# Fitting a nanobody to a strand and helix of BioV

An exposed β-strand poses a particular chemical problem: its backbone offers hydrogen bonds that almost any extended peptide could satisfy, so selectivity has to come from the surrounding side chains. On this face of BioV, a pimelyl-ACP methyl ester esterase from an unclassified Helicobacter, those were a mixture of hydrophobic and charged groups. The binder was a 125-residue nanobody. All structures and binding effects described here are predictions from a model, not experimental results.

Target sequence: MHFSGFCFQGEEDLFSRFSHKSTYDVSGFSYGAQKACEEVVNRLNKSHRVHKLILYSPAFFQDKTEAYKRLQLSLFKKNKETYMQNFLKQIGINEENKRYFKEGNFNDLEDLLSYNWDADKLEFIVKKGVCIEVFLGECDEIIDAEIAKDFFASVAIVYFIRGANHCLINDTYHKNKKLNL

Starting nanobody: QVQLVESGGGLVQAGGSLRLSCAASGRTSSIITVGWFRQAPGKEREFVAAIYLRTDSPYYADSVKGRFTISRDNAKNTVYLQMNSLKPEDTAVYYCAADVTTARRRNQIEIDDYWGQGTQVTVSS

Computed backbone of the complex, before any changes:
Amino acid sequence: MHFSGFCFQGEEDLFSRFSHKSTYDVSGFSYGAQKACEEVVNRLNKSHRVHKLILYSPAFFQDKTEAYKRLQLSLFKKNKETYMQNFLKQIGINEENKRYFKEGNFNDLEDLLSYNWDADKLEFIVKKGVCIEVFLGECDEIIDAEIAKDFFASVAIVYFIRGANHCLINDTYHKNKKLNL
Amino acid sequence: QVQLVESGGGLVQAGGSLRLSCAASGRTSSIITVGWFRQAPGKEREFVAAIYLRTDSPYYADSVKGRFTISRDNAKNTVYLQMNSLKPEDTAVYYCAADVTTARRRNQIEIDDYWGQGTQVTVSS
Repeated sequence: MHFSGFCFQGEEDLFSRFSHKSTYDVSGFSYGAQKACEEVVNRLNKSHRVHKLILYSPAFFQDKTEAYKRLQLSLFKKNKETYMQNFLKQIGINEENKRYFKEGNFNDLEDLLSYNWDADKLEFIVKKGVCIEVFLGECDEIIDAEIAKDFFASVAIVYFIRGANHCLINDTYHKNKKLNL
Repeated sequence: QVQLVESGGGLVQAGGSLRLSCAASGRTSSIITVGWFRQAPGKEREFVAAIYLRTDSPYYADSVKGRFTISRDNAKNTVYLQMNSLKPEDTAVYYCAADVTTARRRNQIEIDDYWGQGTQVTVSS
């Protein structure tokens, strides 16, 4: 089972090179990573088998202020077209991932920004025998990948991918910007 | 640390077949995934196929499913792309790429990618 990201549908194939998924694995991309985590908790509370929880660029915004989150929602509501153009630029849209894009809605953005990743919930998942894998791009412009890495490393195996954007695609432009110090 | 060398490209008629090889050398035990990418003139590089080495699990772009097969030879550190029923739109430079573990610190694993120089495939009508 895979949960899609904000403004995405059918994008799971983008991540096939990083992990082989079995029937007992649950994965999610960005916003979908929050849903995948909640789905795994729900399955474990029902005594269903889960092998892996796989998080691709999990939407992680608890490091941001409430003012930041309110601004994002206000910009989306007042000027959705400009907000979406900036979002597409920040995720690193290209011909490969453009075909998975769909327009998002306000409620999904509100939900993903307000979600709180809880270390105790993740520890519960691990204690039930589930392996948590987290994939993060060094050049992610949507989330702070360094902060997310430090948060998840206490409970998960964190794969930190050099030069990768939010879609976990290597972008020579982003690599060059990182090296231009 | 890891070097990749492609071979097997060339000119072929539509409906024909080619087999590409990607020979890996250096710290090959650190390789997680080997894949093929292609770039046609004036287009962005696109994913073709990959194999996850721990499970030998292949993955394909929709445009090549049923025509291309990725496989490996463990003894030779070589990954193959068998390309059948070739079409003019398959004309591109084909690159081998590997995802490689470059560092491990507790539960944090750093991954970088390594690329071959590419091999030309030209499919004539």

Residues are numbered sequentially along each chain, without an antibody numbering scheme. In the starting model, the binder's CDR3 paired with the target strand at Val158 and Phe160 and continued to Arg162. Residues from all three CDRs met a second patch, running from the target's helical Ser16 and Arg17 to His20. Each step was made on, and compared with, the best design so far, called the incumbent.

## The CDR3 strand and its flanks

Step 1 combined N107A and D113E, both in CDR3, and ranked worse. The binder's Asn107 had hydrogen-bonded to the backbone of target Ala153 and Val158, while its Asp113 had engaged target Asn170 and Lys175. Alanine removed a polar side chain and glutamate lengthened an acidic one, but the variant could not be placed reliably, so neither could be singled out.

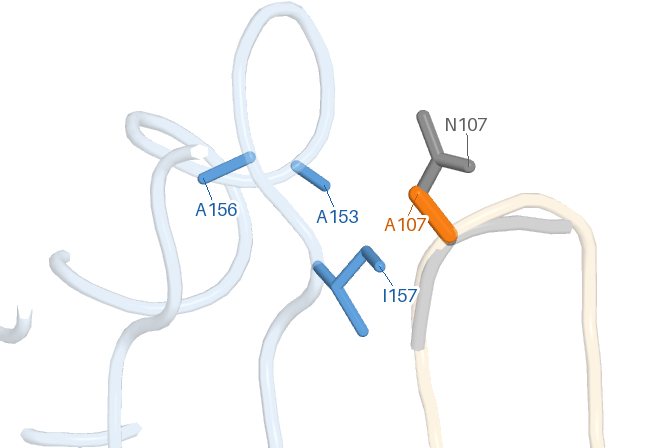
N107A beside target Ala153, Ala156 and Ile157, with the old side chain gray, the new one orange and target residues blue, as in all the close-ups. Throughout, dashed lines are the polar contacts of just the one model drawn; a bond that most other predictions lack is treated as absent in the text.

In step 2, the CDR3 substitutions I109M and E110Y left the ranking essentially unchanged. Met109 kept isoleucine's backbone bonds to target Val158 and Phe160 and its contact with Tyr159, though not with Ile157. Tyr110 lay against target Phe160 and Arg162, where glutamate had only grazed Phe160. Small packing gains elsewhere came with the loss of the salt bridge from binder Asp113 to Lys175. The changes may have offset one another, and the starting design remained the incumbent.

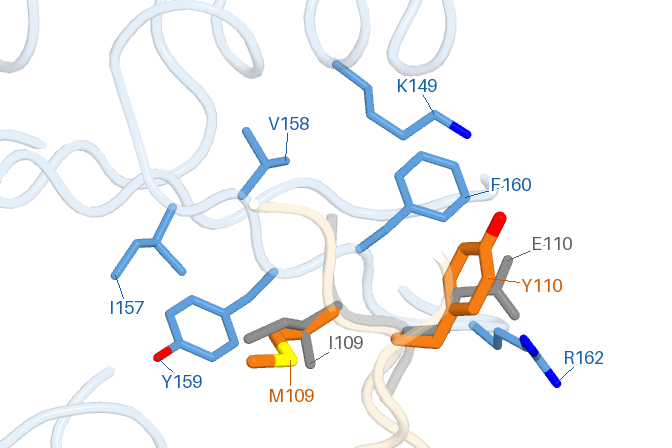
I109M and E110Y along target Ile157 to Phe160, with Lys149 and Arg162.

Step 3, Y59T in CDR2 with N107R in CDR3, was predicted to be tolerated, without any clear gain. The shorter Thr59 still touched target Ser16 but gave up tyrosine's contacts with His20. Arg107 kept the backbone pairing with target Val158, rested on Ala156 and hydrogen-bonded to the backbone of Ser154 instead of Ala153. Binder Asp112 lost its salt bridge to Lys175. A long polar side chain apparently could stand in for asparagine, but the pair was not kept.

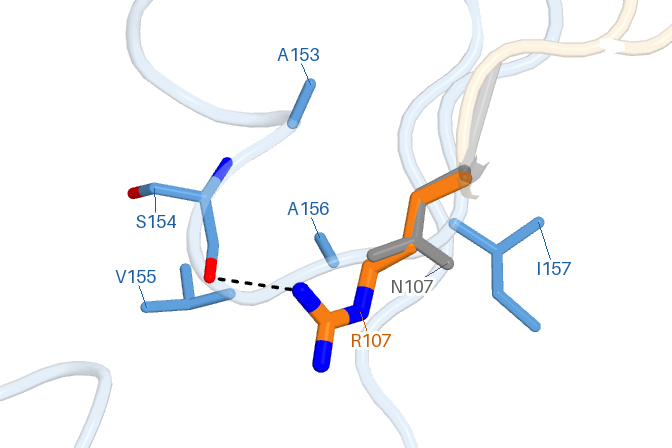
N107R beside the target segment from Ala153 to Ile157.

Step 4 paired R54G in CDR2 with I109P in CDR3 and was predicted to be severely damaging. No dependable pose emerged. Glycine removed a binder arginine that had sat uncomfortably near target Lys52, though it also made the loop more flexible. Proline was the likelier culprit, since it lacks the backbone NH that Ile109 needed for full pairing with the target strand.

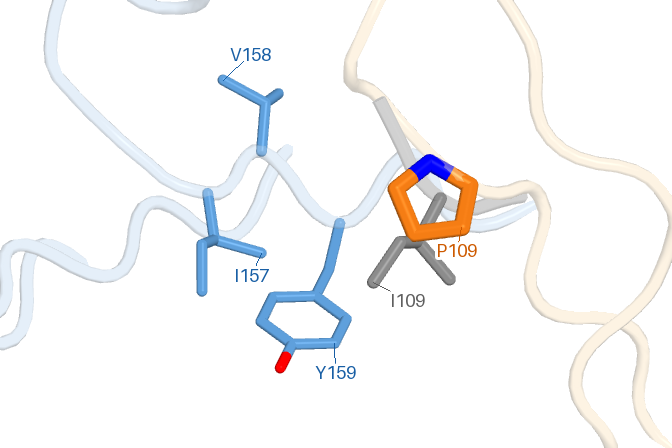
I109P laid onto the earlier design's pose, next to target Ile157, Val158 and Tyr159.

## CDR2, CDR3 and the target's arginines

Step 5 introduced Y52R in CDR2 and E110V in CDR3, which together were expected to enhance affinity. Tyr52 had only brushed target Arg17, Phe18 and His20, whereas Arg52 hydrogen-bonded to the Phe18 backbone and leaned on Ser19. Arginine's reach and hydrogen-bond donors plausibly suited the exposed carbonyls at this helix end. Val110, whose branched shape favors strands, settled against target Arg162. Binder Asp112 gained a salt bridge to that arginine, while both Asp112 and Asp113 lost Lys175. The credit could not be divided, and both substitutions entered the new incumbent.

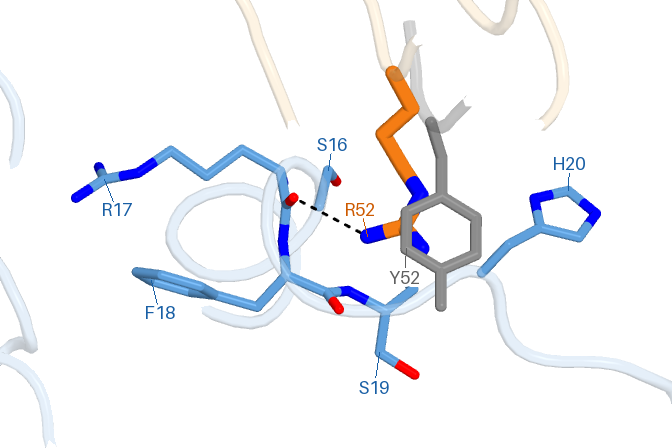
Y52R facing target Ser16, Arg17, Phe18, Ser19 and His20.

With R52K and N107L, step 6 ranked far worse. The model found no convincing placement. Lysine kept the charge at binder position 52 but lacked arginine's broad, flat hydrogen-bonding group, and leucine could not replace the bond from Asn107 to the target's Ala153 backbone. Either loss might have mattered.

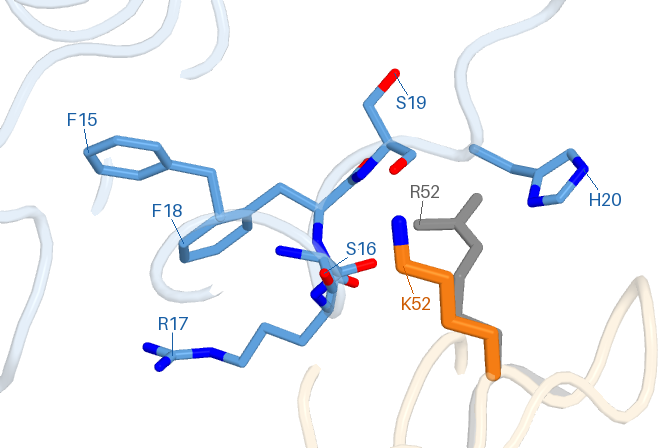
R52K superimposed on the earlier design's pose, near target Phe15 through His20.

Step 7 made R104T and D113E in CDR3, and the result was far superior by the score. Neither arginine nor threonine at binder position 104 held a lasting contact with the target. Asp113 had hydrogen-bonded to target Asn170, but in a shifted pose the longer Glu113 formed a salt bridge with Arg17, which binder Asp99 also engaged. Binder Arg52 gained a bond to the Ser16 backbone, and Tyr59 now lay against Arg17 and bonded to its backbone.

This gathering around Arg17 was the most visible explanation, although R104T might have helped through loop shape or reduced positive charge. D113E had also appeared in the lower-ranked step 1, so its effect may have depended on the background or been outweighed there by N107A. Both substitutions were carried forward in the new incumbent.

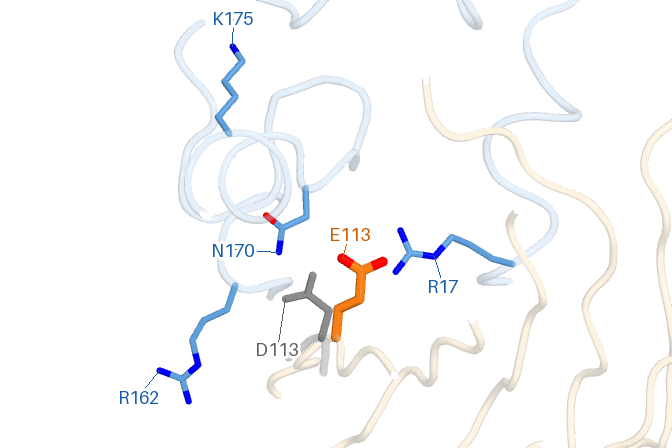
D113E among target Arg17, Arg162, Asn170 and Lys175.

The CDR3 pair V110F and I111Y, in step 8, was predicted to bind much more weakly. Phe110 added target Phe160 to valine's contact with Arg162. Tyr111, like isoleucine, touched target Phe18, Tyr159 and Ile161 and kept the backbone bonds to Phe160 and Arg162. These contacts did not explain the drop. Since an aromatic at 110 had been tolerated in step 2, a poor fit of tyrosine at 111 was a reasonable, unproven guess.

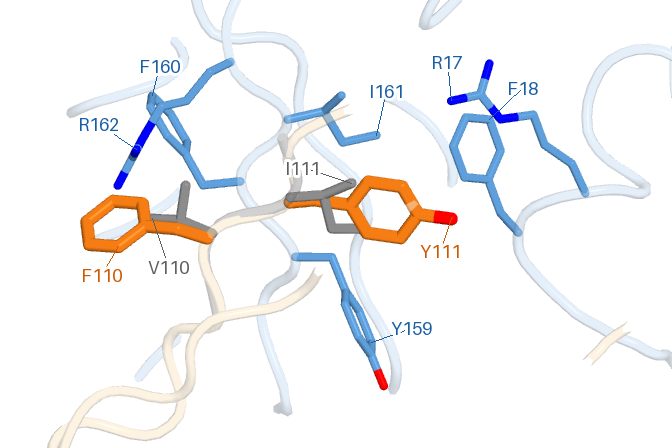
I111Y and V110F against target Arg17, Phe18 and Tyr159 through Arg162.

Step 9 tried R52W and E113F and ranked far below the incumbent. In CDR2, Trp52 covered target Arg17, Phe18 and His20 and hydrogen-bonded to His20, but lost arginine's bonds to the Ser16 and Ser19 backbone. In CDR3, Phe113 rested on target Asn170 with no salt bridge to Arg17. The pose moved, separating binder Tyr59 from Arg17 and Ile111 from Phe18. Aromatic surface seemed a poor exchange for these polar interactions.

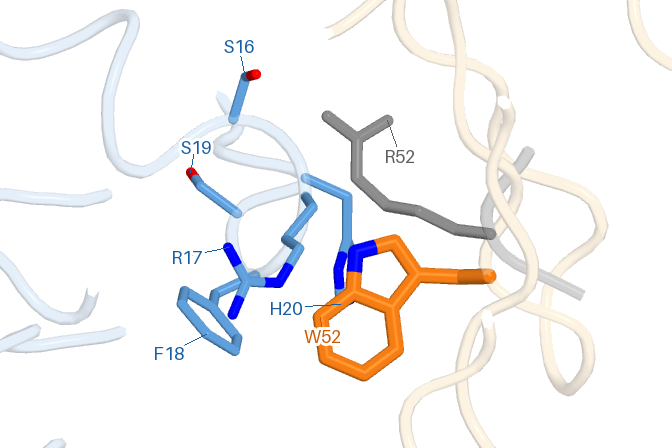
R52W beside the target stretch from Ser16 to His20.

## The CDR3 residues from 109 to 113

Step 10, carrying I111D and E113D, was expected to reduce affinity sharply. Its pose was too uncertain to interpret. Aspartate at binder position 111 put a charge where isoleucine had nestled among target Phe18, Tyr159 and Ile161, probably at a high cost in lost hydration. Shortening Glu113 may also have taken it out of reach of Arg17.

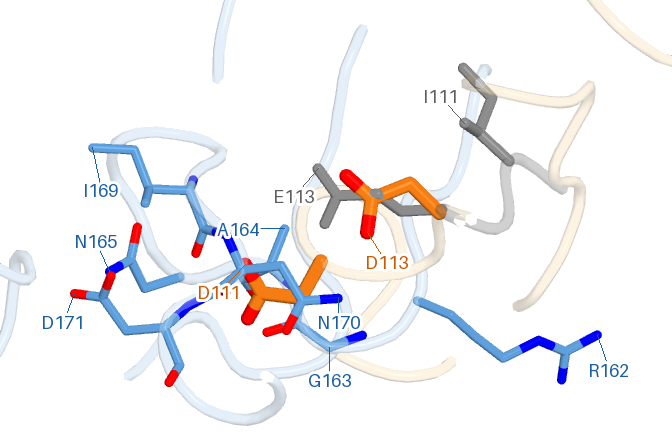
I111D and E113D laid onto the earlier design's pose, with target Arg162 to Asn165 and Ile169 to Asp171.

I109G and V110E followed in step 11 and proved far inferior by the score. Again there was no trustworthy pose. Glycine removed the side chain that had lain on target Tyr159 and probably loosened the binder's strand. Glu110 replaced the valine next to target Arg162, but the starting design had adopted a pose with that same glutamate, which made glycine the stronger suspect.

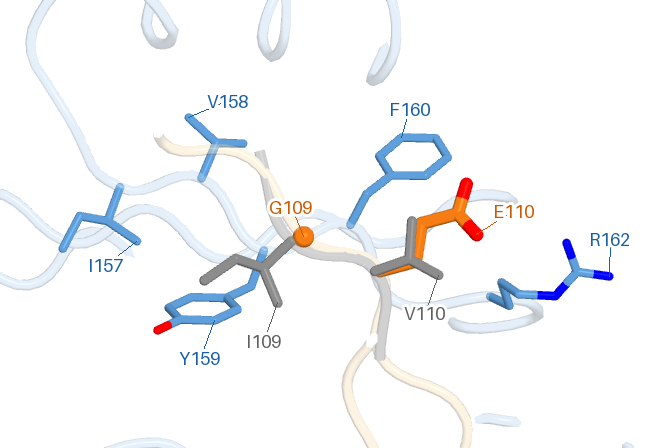
I109G and V110E along target Ile157 to Phe160 and Arg162.

## Around the target's Arg17 and Ala156

Step 12 combined D99E and E113R in CDR3 and ranked worse. Glu99 preserved aspartate's salt bridge to target Arg17 and added some packing. Arg113 replaced a salt bridge with a positive charge close to Arg17, although it also touched Asn170 and bonded to its backbone. As the pose shifted, binder Arg52 moved from Ser19 and His20 toward Ser16 and Arg17. Charge repulsion was a plausible cause, perhaps softened by the new contacts.

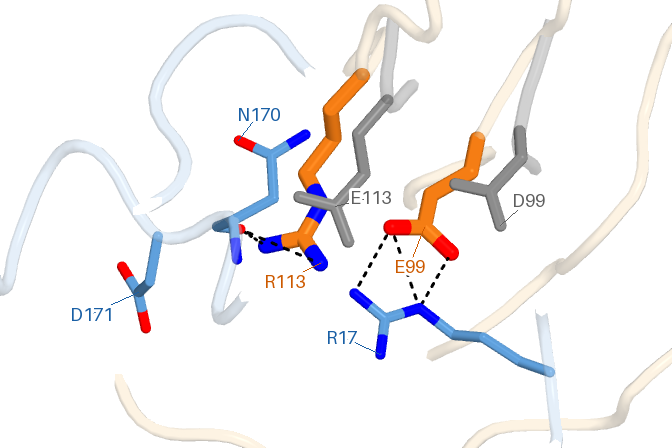
E113R and D99E near target Arg17, Asn170 and Asp171.

In step 13, Y59S and E113N were predicted to weaken binding greatly. Ser59 in CDR2 scarcely reached target Ser16 and lost tyrosine's hold on Arg17. The neutral Asn113 in CDR3 only skimmed target Asn170, and binder Arg52 lost its bond to the Ser16 backbone. A small residue at 59 had been tolerated in step 3, but that was before Tyr59 engaged Arg17. Here both substitutions withdrew contacts from that arginine, which likely explained the loss.

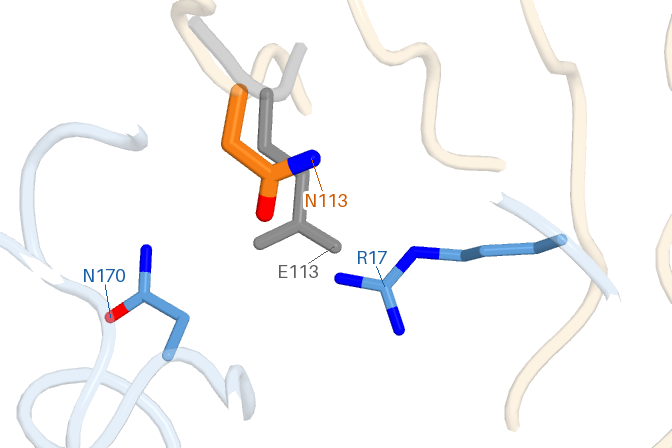
E113N shown with target Arg17 and Asn170.

Step 14 brought N107F and D112Q into CDR3 and was predicted to be highly damaging. Phe107 retained the backbone pairing with target Val158 but lost asparagine's contact with Ala156. Gln112 still lay against target Arg162 but, being neutral, could not keep aspartate's salt bridge. Binder Tyr59 also came away from Arg17. Intact backbone pairing at 107 apparently could not make up for these losses.

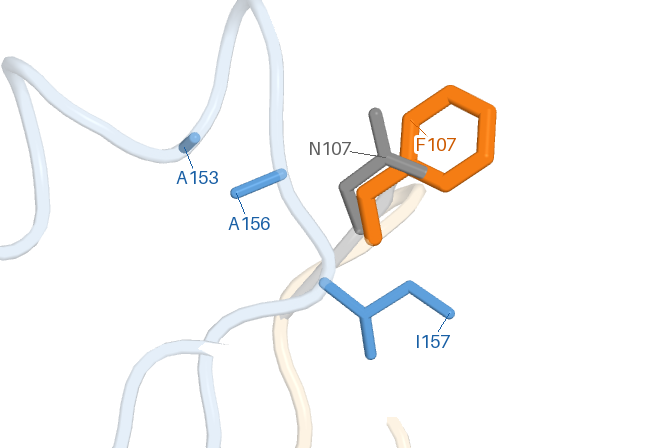
N107F beside target Ala153, Ala156 and Ile157.

Step 15, T33E in CDR1 with D99E in CDR3, ranked far worse. Thr33 had hydrogen-bonded to the backbone of target Arg17, whereas Glu33 bonded to Tyr173. Glu99 kept the Arg17 salt bridge and touched Tyr173 as well. The pose shifted, bringing the binder's framework Phe37 against Tyr173 and drawing Arg52 away from Ser19 and His20. Arg52 had moved similarly in step 12, which shared D99E, so the longer acid may have displaced the binder.

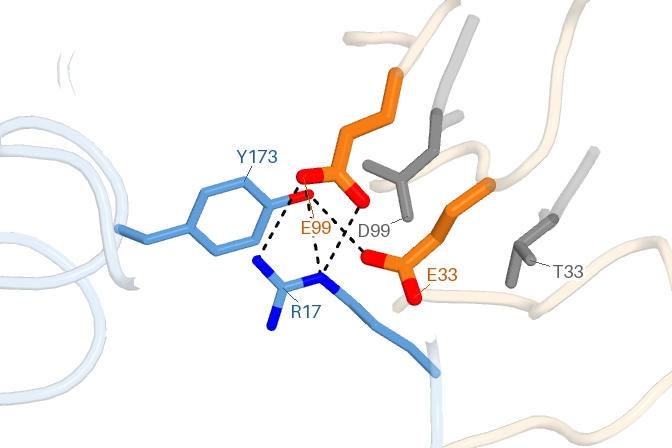
D99E and T33E with target Arg17 and Tyr173.

## The whole interface

The best design was the one from step 7, carrying Y52R, R104T, E110V and D113E. It ranked far better than the start, and its interface was predicted with confidence.

Final nanobody: QVQLVESGGGLVQAGGSLRLSCAASGRTSSIITVGWFRQAPGKEREFVAAIRLRTDSPYYADSVKGRFTISRDNAKNTVYLQMNSLKPEDTAVYYCAADVTTATRRNQIVIDEYWGQGTQVTVSS

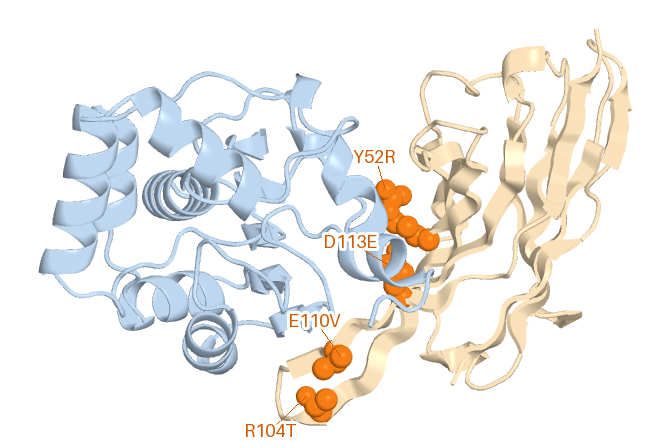
The final complex, with the target pale blue, the binder pale orange and the side chains that differ from the start as orange spheres.

Because substitutions always came in pairs, preferences at single positions remained inferences. The predictions favored a CDR3 strand paired, through binder residues 107, 109 and 111, with the backbone of target Val158, Phe160 and Arg162. That strand did best with a polar residue at 107, an aliphatic one at 109 against Tyr159, valine at 110, and isoleucine at 111 among Phe18, Tyr159 and Ile161.

Around the strand, the predictions favored acids matched to the target's arginines: Asp112 for Arg162, and Asp99 with the longer Glu113 for Arg17. Binder Thr33, Arg52 and Tyr59 supplied hydrogen bonds to the backbone of the neighboring helix end. In this pose, the choices they disfavored were proline or glycine at 109, a charge or large ring at 111, nonpolar residues at 107, a longer acid at 99, and replacements that gave up the salt bridges at 112 and 113.